# Reshaping a nanobody against a Corynebacterium transcriptional regulator

The target is a helix-turn-helix transcriptional regulator from Corynebacterium.

Target sequence: MHPIIIDEDTGRRLFNTQECAAHIGVSPRTWANYHANNRTPTPVATWGKSAPLWDAEEVKHWHNNRPGSPIKK

Starting nanobody, numbered sequentially rather than by an antibody scheme: QVQLVESGGGLVQAEGSLRLSCLVSGDIFSRAILGWYRQAPGKQREFVARILSYGITHYADSVRGRFTISKDNSKKTLYLQMGSLQPEDTAVYYCRLLYNRYYWGQGTQVTVSS

In silico complex, binder last:
């Protein structure tokens, strides 16, 4: 079983930091650095006190369209 | 200081159209997640549409194909083009901005007569 996060308002799949990092092939620390430097999409929600959540579709589109980002096959 | 001002509401006959606007003060507009919510009398506020910071849009099923959300970063304005309006669309429509926290407008009334 792999629990997933869904935005109740929209029914959209959300990614946490680990899921974002795994999807684009970087470490969670690298993803966190991207976020701290405003180089990710804006998070759509927060889990608990301070854990950001991203719209999964937006992360995928952002990754495929960002300049200089390696594309892994 | 972030402020949101909705406009464009009013009375329209069924099958008519309206365009709502939300003017946003502040420098966070282009990075923000922007959306429209609505509340009919006696009902909970419900999601209508939103546009994410990189432009992906989402719609509630009840408005998909009839409403279009868009924004103009240079004018710091969020829009909702509402077409094929029905009496069930009658509500107060609220602009919402998300950047670190939520900001809400005061709402604009849309009334659709049969």
């Amino acid at each position: 079983m792999h629990p997933i996060i869904i935005d109740e308002d929209t029914g959209r799949r959300l990614f946490n930091t680990q899921e974002c990092a795994a999807h684009i092939g970087v470490s969670p620390r690298t993803w966190a650095n991207y976020h701290a430097n405003n180089r990710t999409p804006t998070p759509v929600a927060t889990w608990g006190k301070s854990a950001p959540l991203w719209d999964a579709e937006e992360v995928k589109h952002w990754h495929n369209n960002r300049p200089g980002s390696p594309i892994k096959k | 200081q972030v402020q949101l001002v909705e406009s464009g509401g009013g009375l329209v006959q069924a099958e008519g159209s309206l365009r709502l606007s939300c003017l946003v003060s502040g420098d966070i507009f282009s990075r923000a997640i922007l959306g429209w919510y609505r509340q009919a009398p006696g009902k909970q506020r419900e999601f209508v549409a939103r546009i994410l910071s990189y432009g992906i849009t989402h719609y509630a099923d009840s408005v998909r194909g009839r409403f279009t959300i868009s924004k103009d970063n240079s004018k710091k304005t969020l829009y909702l083009q509402m077409g094929s309006l029905q009496p069930e669309d009658t509500a107060v429509y609220y602009c919402r901005l998300l950047y670190n926290r939520y900001y809400w407008g005061q709402g604009t009334q849309v009334t659709v007569s049969s």

All structures and outcomes here come from a prediction model, and real binding may differ.

## 1. Tyr54→Thr

The starting nanobody is our first template, meaning the best design so far. Its Tyr54, in CDR2, rests against target Pro41, Glu58 and Trp62, and its backbone hydrogen-bonds to that glutamate. Introduce Tyr54→Thr and what you get is essentially no shift in predicted binding.

Threonine loses target Trp62 but adds a hydrogen bond to Glu58, while bonds from binder Arg31 and Ser53 are lost or rearranged. The gains and losses may cancel. The template keeps tyrosine.

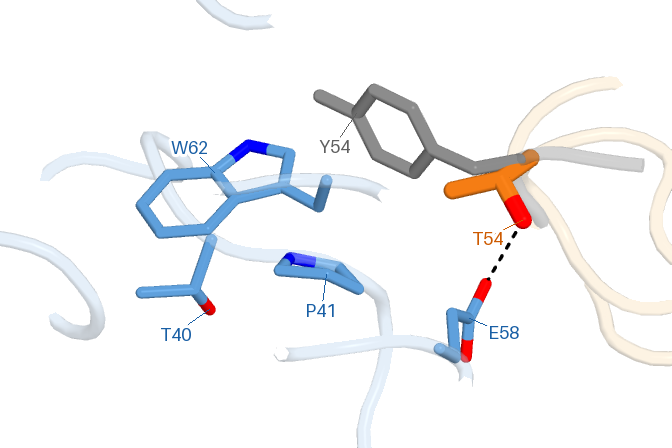
Tyr54→Thr, with the old side chain in gray, the new one in orange, and target Thr40, Pro41, Glu58 and Trp62 in blue. These views use one predicted model apiece and draw its polar contacts as dashes; the text counts only contacts that most of the models share.

## 2. Tyr102→Leu

Binder Tyr102, in CDR3, only grazes target Val44. As far as binding the target goes, Tyr102→Leu is predicted to be neutral.

Leucine makes no lasting contact with the target, which suggests that the ring contributes little to the interface. The template is unchanged.

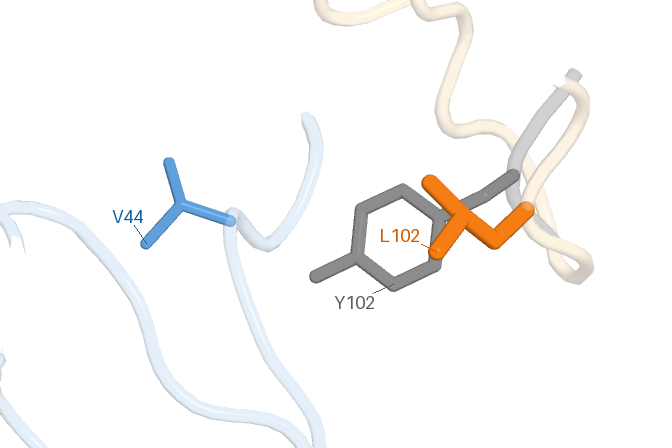
Tyr102→Leu, shown with target Val44.

## 3. Arg31→Leu

In CDR1, binder Arg31 lies against target Asn38 and hydrogen-bonds to the backbone of Thr40, while its own backbone bonds to target Thr42. Following Arg31→Leu, the target is expected to be bound worse than by the template.

The mutant cannot be placed reliably on the target, so its contacts are unknown. One plausible cost is that leucine lacks arginine's reach and its hydrogen-bond donors.

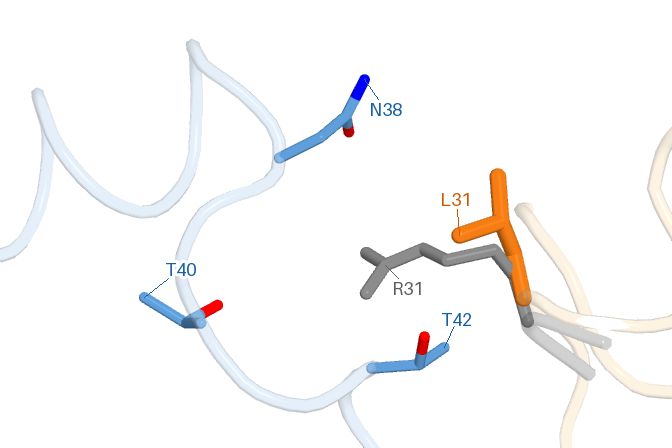
Arg31→Leu, shown with target Asn38, Thr40 and Thr42.

## 4. Ser53→Ile

Binder Ser53, in CDR2, hydrogen-bonds to the backbone of target Thr42 and uses its own backbone to bond to target Glu58. For this binder, Ser53→Ile hinders predicted binding.

No dependable bound arrangement emerges. Isoleucine both removes the hydroxyl and adds branched bulk, and this mutant alone cannot separate the two effects.

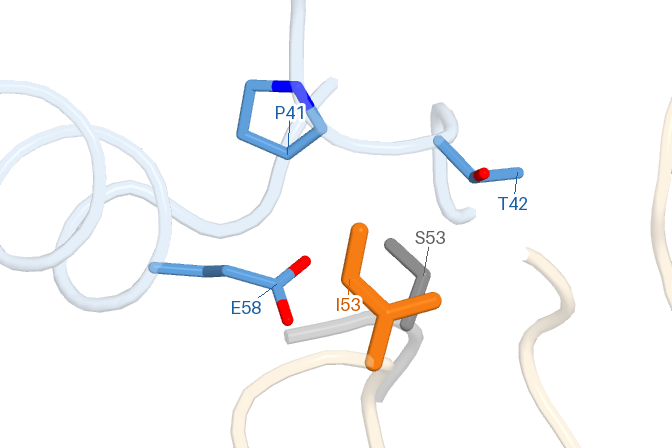
Ser53→Ile, shown with target Pro41, Thr42 and Glu58.

## 5. Leu52→Phe

Binder Leu52, also in CDR2, nestles among target Val44, Asp55 and Glu58. Carrying Leu52→Phe, the nanobody is predicted to be a weaker binder than the template.

Its position on the target is too uncertain to read contacts from. A rigid aromatic ring may fit poorly in a space that suits leucine.

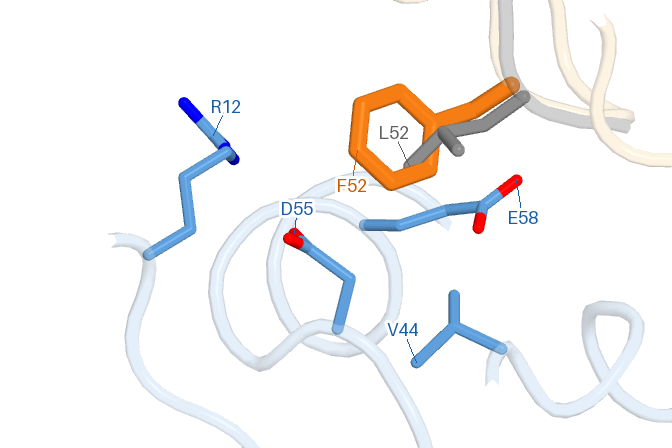
Leu52→Phe, shown with target Arg12, Val44, Asp55 and Glu58.

## 6. Ser53→Ala

The template still has Ser53, with its hydrogen bonds to target Thr42 and Glu58. Introduce Ser53→Ala and what you get is a decline in predicted binding.

Again the model offers no trustworthy placement. Since small alanine and bulky isoleucine both do worse, the likely common cause is the missing hydroxyl and its bond to the target backbone.

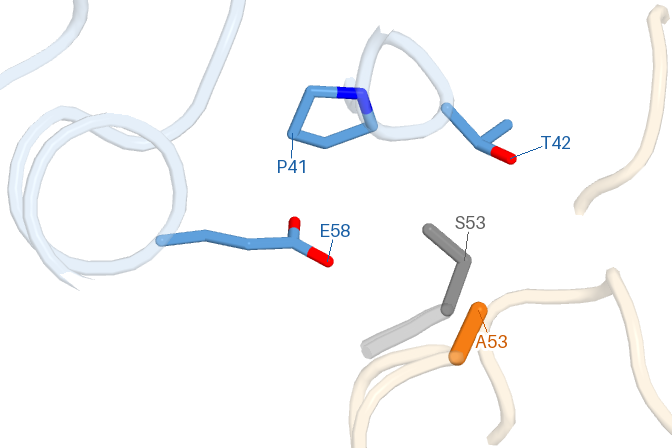
Ser53→Ala, shown with target Pro41, Thr42 and Glu58.

## 7. His58→Ile

Binder His58, in CDR2, leans on target Arg12 and hydrogen-bonds to it. As far as binding the target goes, His58→Ile is predicted to be beneficial.

Isoleucine gives up the hydrogen bond but touches both Thr10 and Arg12 of the target, and binder Arg50 gains a salt bridge to target Asp9. Contact with the nonpolar parts of threonine and arginine may help seat this target loop against the nanobody. This mutant becomes the template.

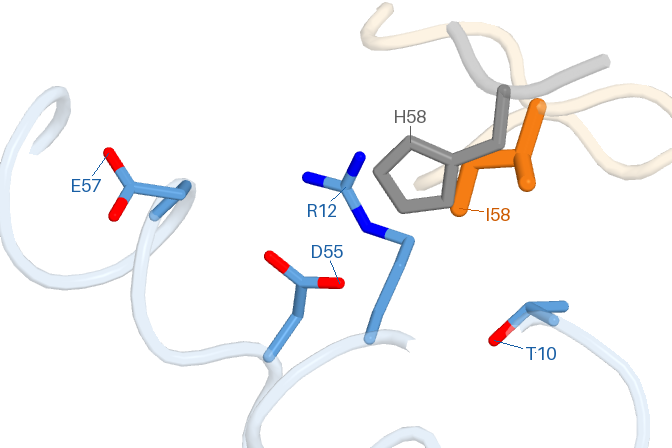
His58→Ile, shown with target Thr10, Arg12, Asp55 and Glu57.

## 8. Tyr102→Glu

In the new template, Tyr102 just brushes target Val44 and Ala45. Following Tyr102→Glu, the target is expected to be bound better than by the template.

Glutamate finds no stable partner on the target, so the contacts do not explain the gain. Glu102 joins Ile58 in the template.

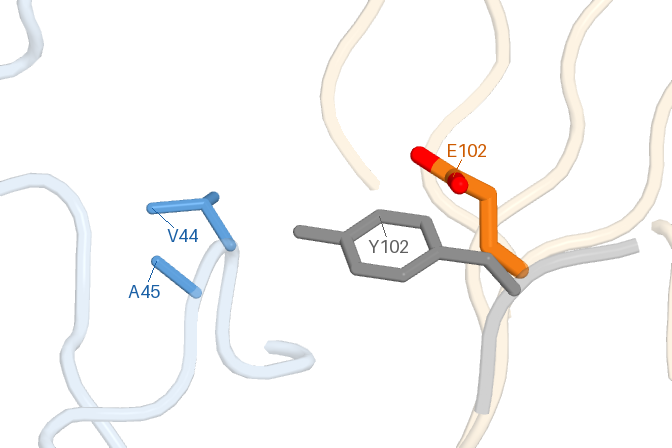
Tyr102→Glu, shown with target Val44 and Ala45.

## 9. Leu52→Met

Binder Leu52 now sits against target Asp55 and Glu58. For this binder, Leu52→Met hinders modelled binding.

Methionine keeps both contacts and also reaches target Val44, so touching more residues is not enough. Leucine's compact, branched shape may fit better than a flexible chain that costs more to hold still.

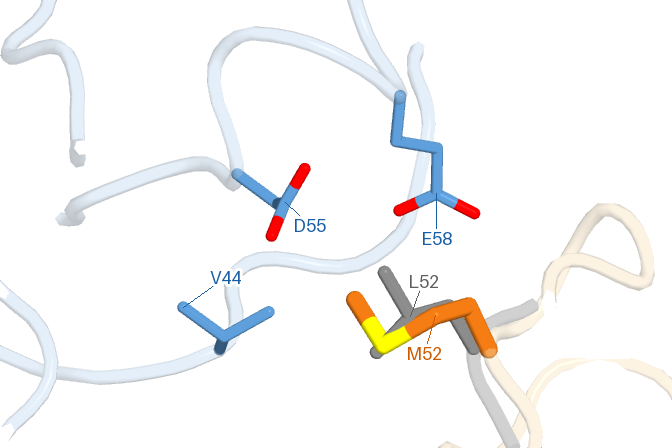
Leu52→Met, shown with target Val44, Asp55 and Glu58.

## 10. Ile58→His

Binder Ile58 contacts target Thr10 and Arg12, and this substitution restores the original histidine while keeping binder Glu102. Carrying Ile58→His, the nanobody is predicted to be a much weaker binder than the template.

The hydrogen bond to target Arg12 returns, but the Thr10 contact disappears, and binder Tyr37 and Arg50 both let go of target Asp9. New contacts from binder Leu52 and Ile56 apparently cannot compensate. Position 58 seems to influence how its neighbors grip the loop.

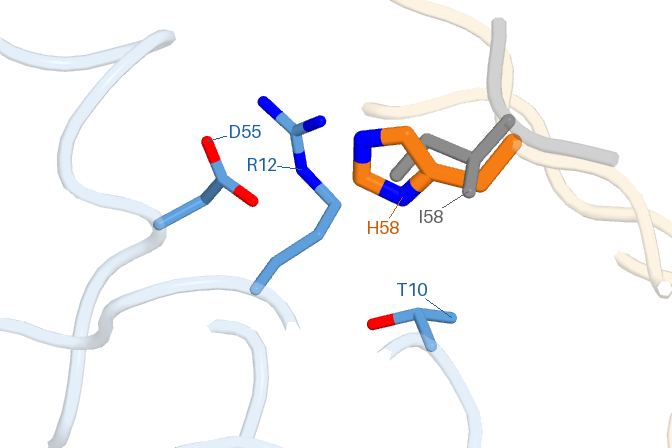
Ile58→His, shown with target Thr10, Arg12 and Asp55.

## 11. Ile58→Tyr

Here an aromatic side chain replaces binder Ile58 beside target Thr10 and Arg12. Introduce Ile58→Tyr and what you get is a drop in computed binding.

Tyrosine retains both contacts and adds packing and a hydrogen bond with target Asp55. However, binder Ser53 loses its backbone bond to target Glu58, so accommodating the ring may nudge CDR2 out of position.

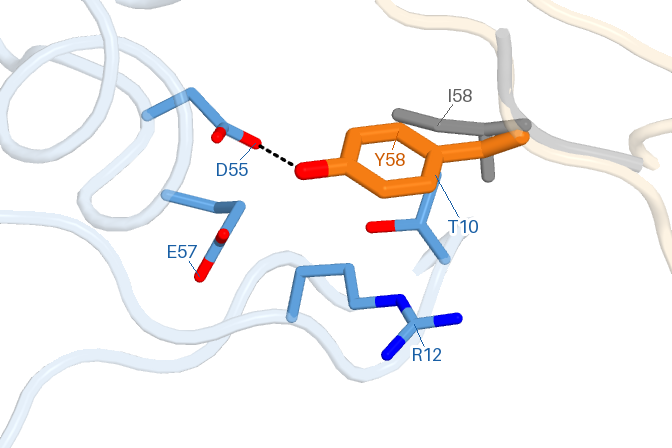
Ile58→Tyr, shown with target Thr10, Arg12, Asp55 and Glu57.

## 12. Tyr54→Trp

Binder Tyr54 lies across target Pro41, Glu58 and Trp62, with a backbone hydrogen bond to the glutamate. As far as binding the target goes, Tyr54→Trp is predicted to be detrimental.

Tryptophan makes the same contacts, while binder Tyr37, in the framework, stops packing against target Asp9. The larger ring may shift the nanobody a little, though the local contacts offer no clear explanation.

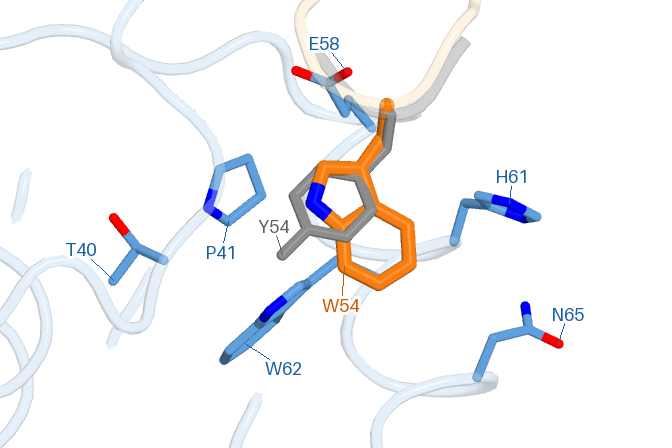
Tyr54→Trp, shown with target Thr40, Pro41, Glu58, His61, Trp62 and Asn65.

## 13. Leu52→Ser

This substitution puts a small polar residue where binder Leu52 meets target Asp55 and Glu58. Following Leu52→Ser, the target is expected to be bound far worse than by the template.

Serine hydrogen-bonds to target Glu58, but leucine's packing is gone, as is the backbone bond from binder Ser53. Binder Arg50 trades its salt bridge with target Asp9 for one with Asp55 and comes close to the target's Arg12, another positive charge. Leucine probably acts as a spacer that keeps these neighbors organized.

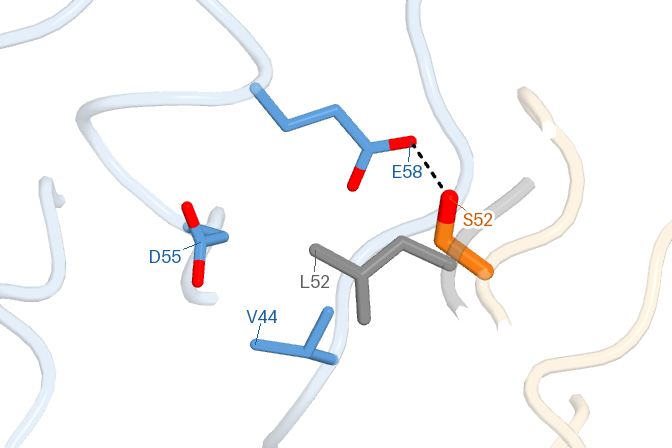
Leu52→Ser, shown with target Val44, Asp55 and Glu58.

## 14. Leu52→Phe

Phenylalanine again replaces binder Leu52 next to target Asp55 and Glu58, now in a template containing Ile58 and Glu102. For this binder, Leu52→Phe hinders predicted binding.

This time the contacts are readable: the ring touches target Val44, Asp55 and Glu58, and binder Ile56 reaches target His61. But binder Arg50 loses its bridge to target Asp9, and binder Tyr54 no longer presses on target Glu58. The extra bulk seems to fit at its neighbors' expense.

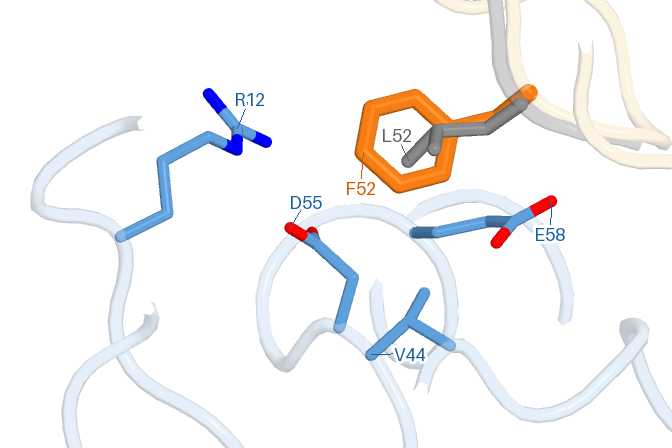
Leu52→Phe, shown with target Arg12, Val44, Asp55 and Glu58.

## 15. Ile58→Gln

A flexible polar side chain takes the place of binder Ile58 against target Thr10 and Arg12. Carrying Ile58→Gln, the nanobody is expected to be a far weaker binder than the template.

Glutamine keeps target Arg12 and hydrogen-bonds to Asp55, but misses Thr10. As with histidine, binder Tyr37 and Arg50 lose target Asp9. Tyrosine at position 58 preserves the Thr10 and Asp9 contacts and suffers less, which suggests that they matter more than an added hydrogen bond.

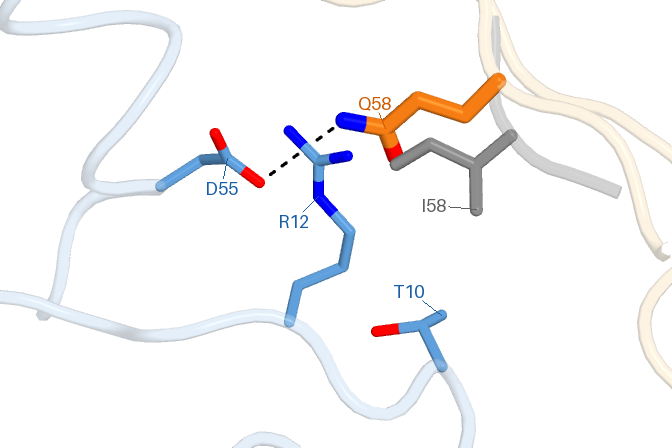
Ile58→Gln, shown with target Thr10, Arg12 and Asp55.

## 16. Ile33→Leu

Binder Ile33, in CDR1, sits against target Thr42 and Val44. Introduce Ile33→Leu and what you get is a steep decline in predicted binding.

Leucine holds on to target Val44 but loses Thr42. The two side chains are isomers, so shape is the likely cause: isoleucine branches closer to the backbone and may fill a space that leucine leaves open.

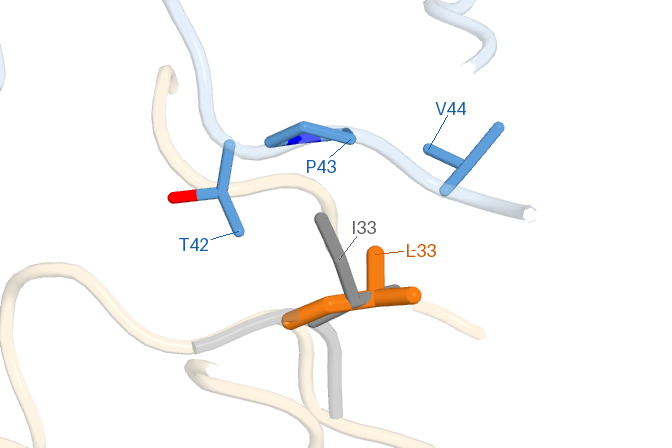
Ile33→Leu, shown with target Thr42, Pro43 and Val44.

## 17. Ile56→Leu

Binder Ile56, in CDR2, rests on Glu58 in a target helix. As far as binding the target goes, Ile56→Leu is computed to be detrimental.

Leucine leaves that glutamate and only skims target Arg12 and Asp55. Binder Leu52 picks up target Val44, while binder Tyr37 loses its packing with target Asp9. Here too, the position of the branch appears to matter.

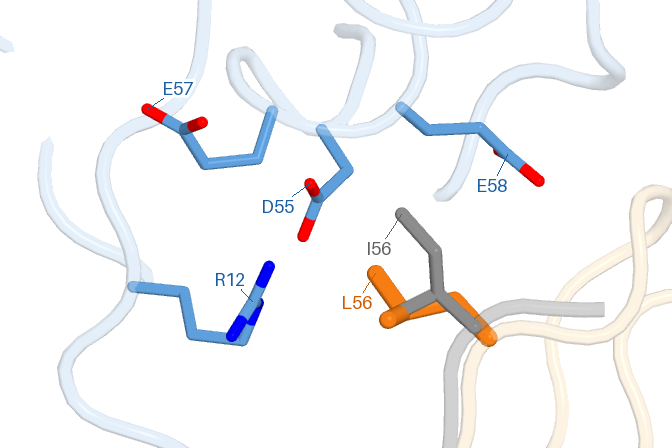
Ile56→Leu, shown with target Arg12, Asp55, Glu57 and Glu58.

## 18. Leu98→Tyr

Binder Leu98, in CDR3, touches Val44 on a target strand. Following Leu98→Tyr, the target is predicted to be bound far better than by the template.

Tyrosine stretches along target Pro43, Val44 and Ala45 and hydrogen-bonds to both the backbone and the side chain of Thr46. The gain probably comes from pairing a broad packing surface with a hydroxyl that finds partners at its far end. The substitution is kept.

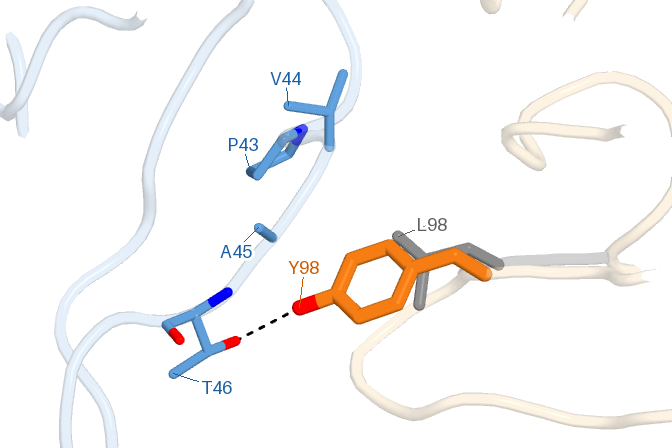
Leu98→Tyr, shown with target Pro43, Val44, Ala45 and Thr46.

## The resulting nanobody

The best design carries His58→Ile + Tyr102→Glu + Leu98→Tyr. It is predicted to bind far better than the starting nanobody, and its interface is modelled with confidence.

Final sequence: QVQLVESGGGLVQAEGSLRLSCLVSGDIFSRAILGWYRQAPGKQREFVARILSYGITIYADSVRGRFTISKDNSKKTLYLQMGSLQPEDTAVYYCRLYYNREYWGQGTQVTVSS

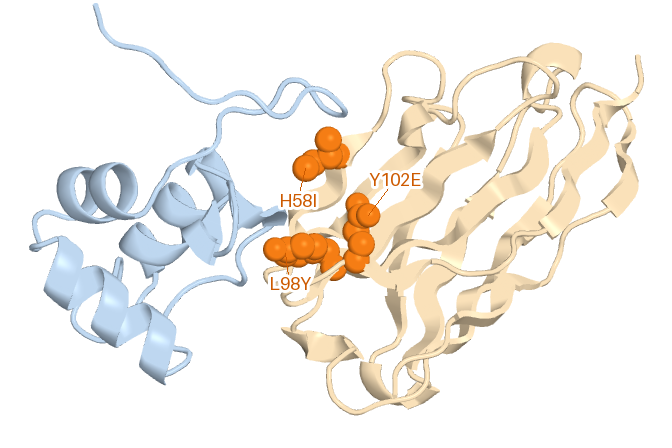
The final complex, with the target in pale blue, the binder in pale orange, and the side chains that differ from the start as orange spheres.

## What this target wants from a binder

Along the target's stretch from Thr40 to Thr46, the predictions favor close packing combined with hydrogen bonds to the backbone. On the binder, that means arginine at 31, isoleucine at 33, serine's hydroxyl at 53, and tyrosine's ring and hydroxyl at 98.

At the target loop from Asp7 to Arg12, they favor nonpolar isoleucine at binder position 58, with Tyr37 and Arg50 engaging the target's aspartates. Around target Asp55 and Glu58, binder Leu52 and Ile56 are preferred, and position 54 accepts tyrosine or, in the starting design at least, threonine. Glutamate is favored at binder position 102, although no contact accounts for it.

The predictions argue against leucine at binder positions 31, 33 and 56, tryptophan at 54, removing the hydroxyl at 53, and changing the size or shape of Leu52. They also disfavor gaining a hydrogen bond at binder position 52 or 58 at the cost of the surrounding contacts.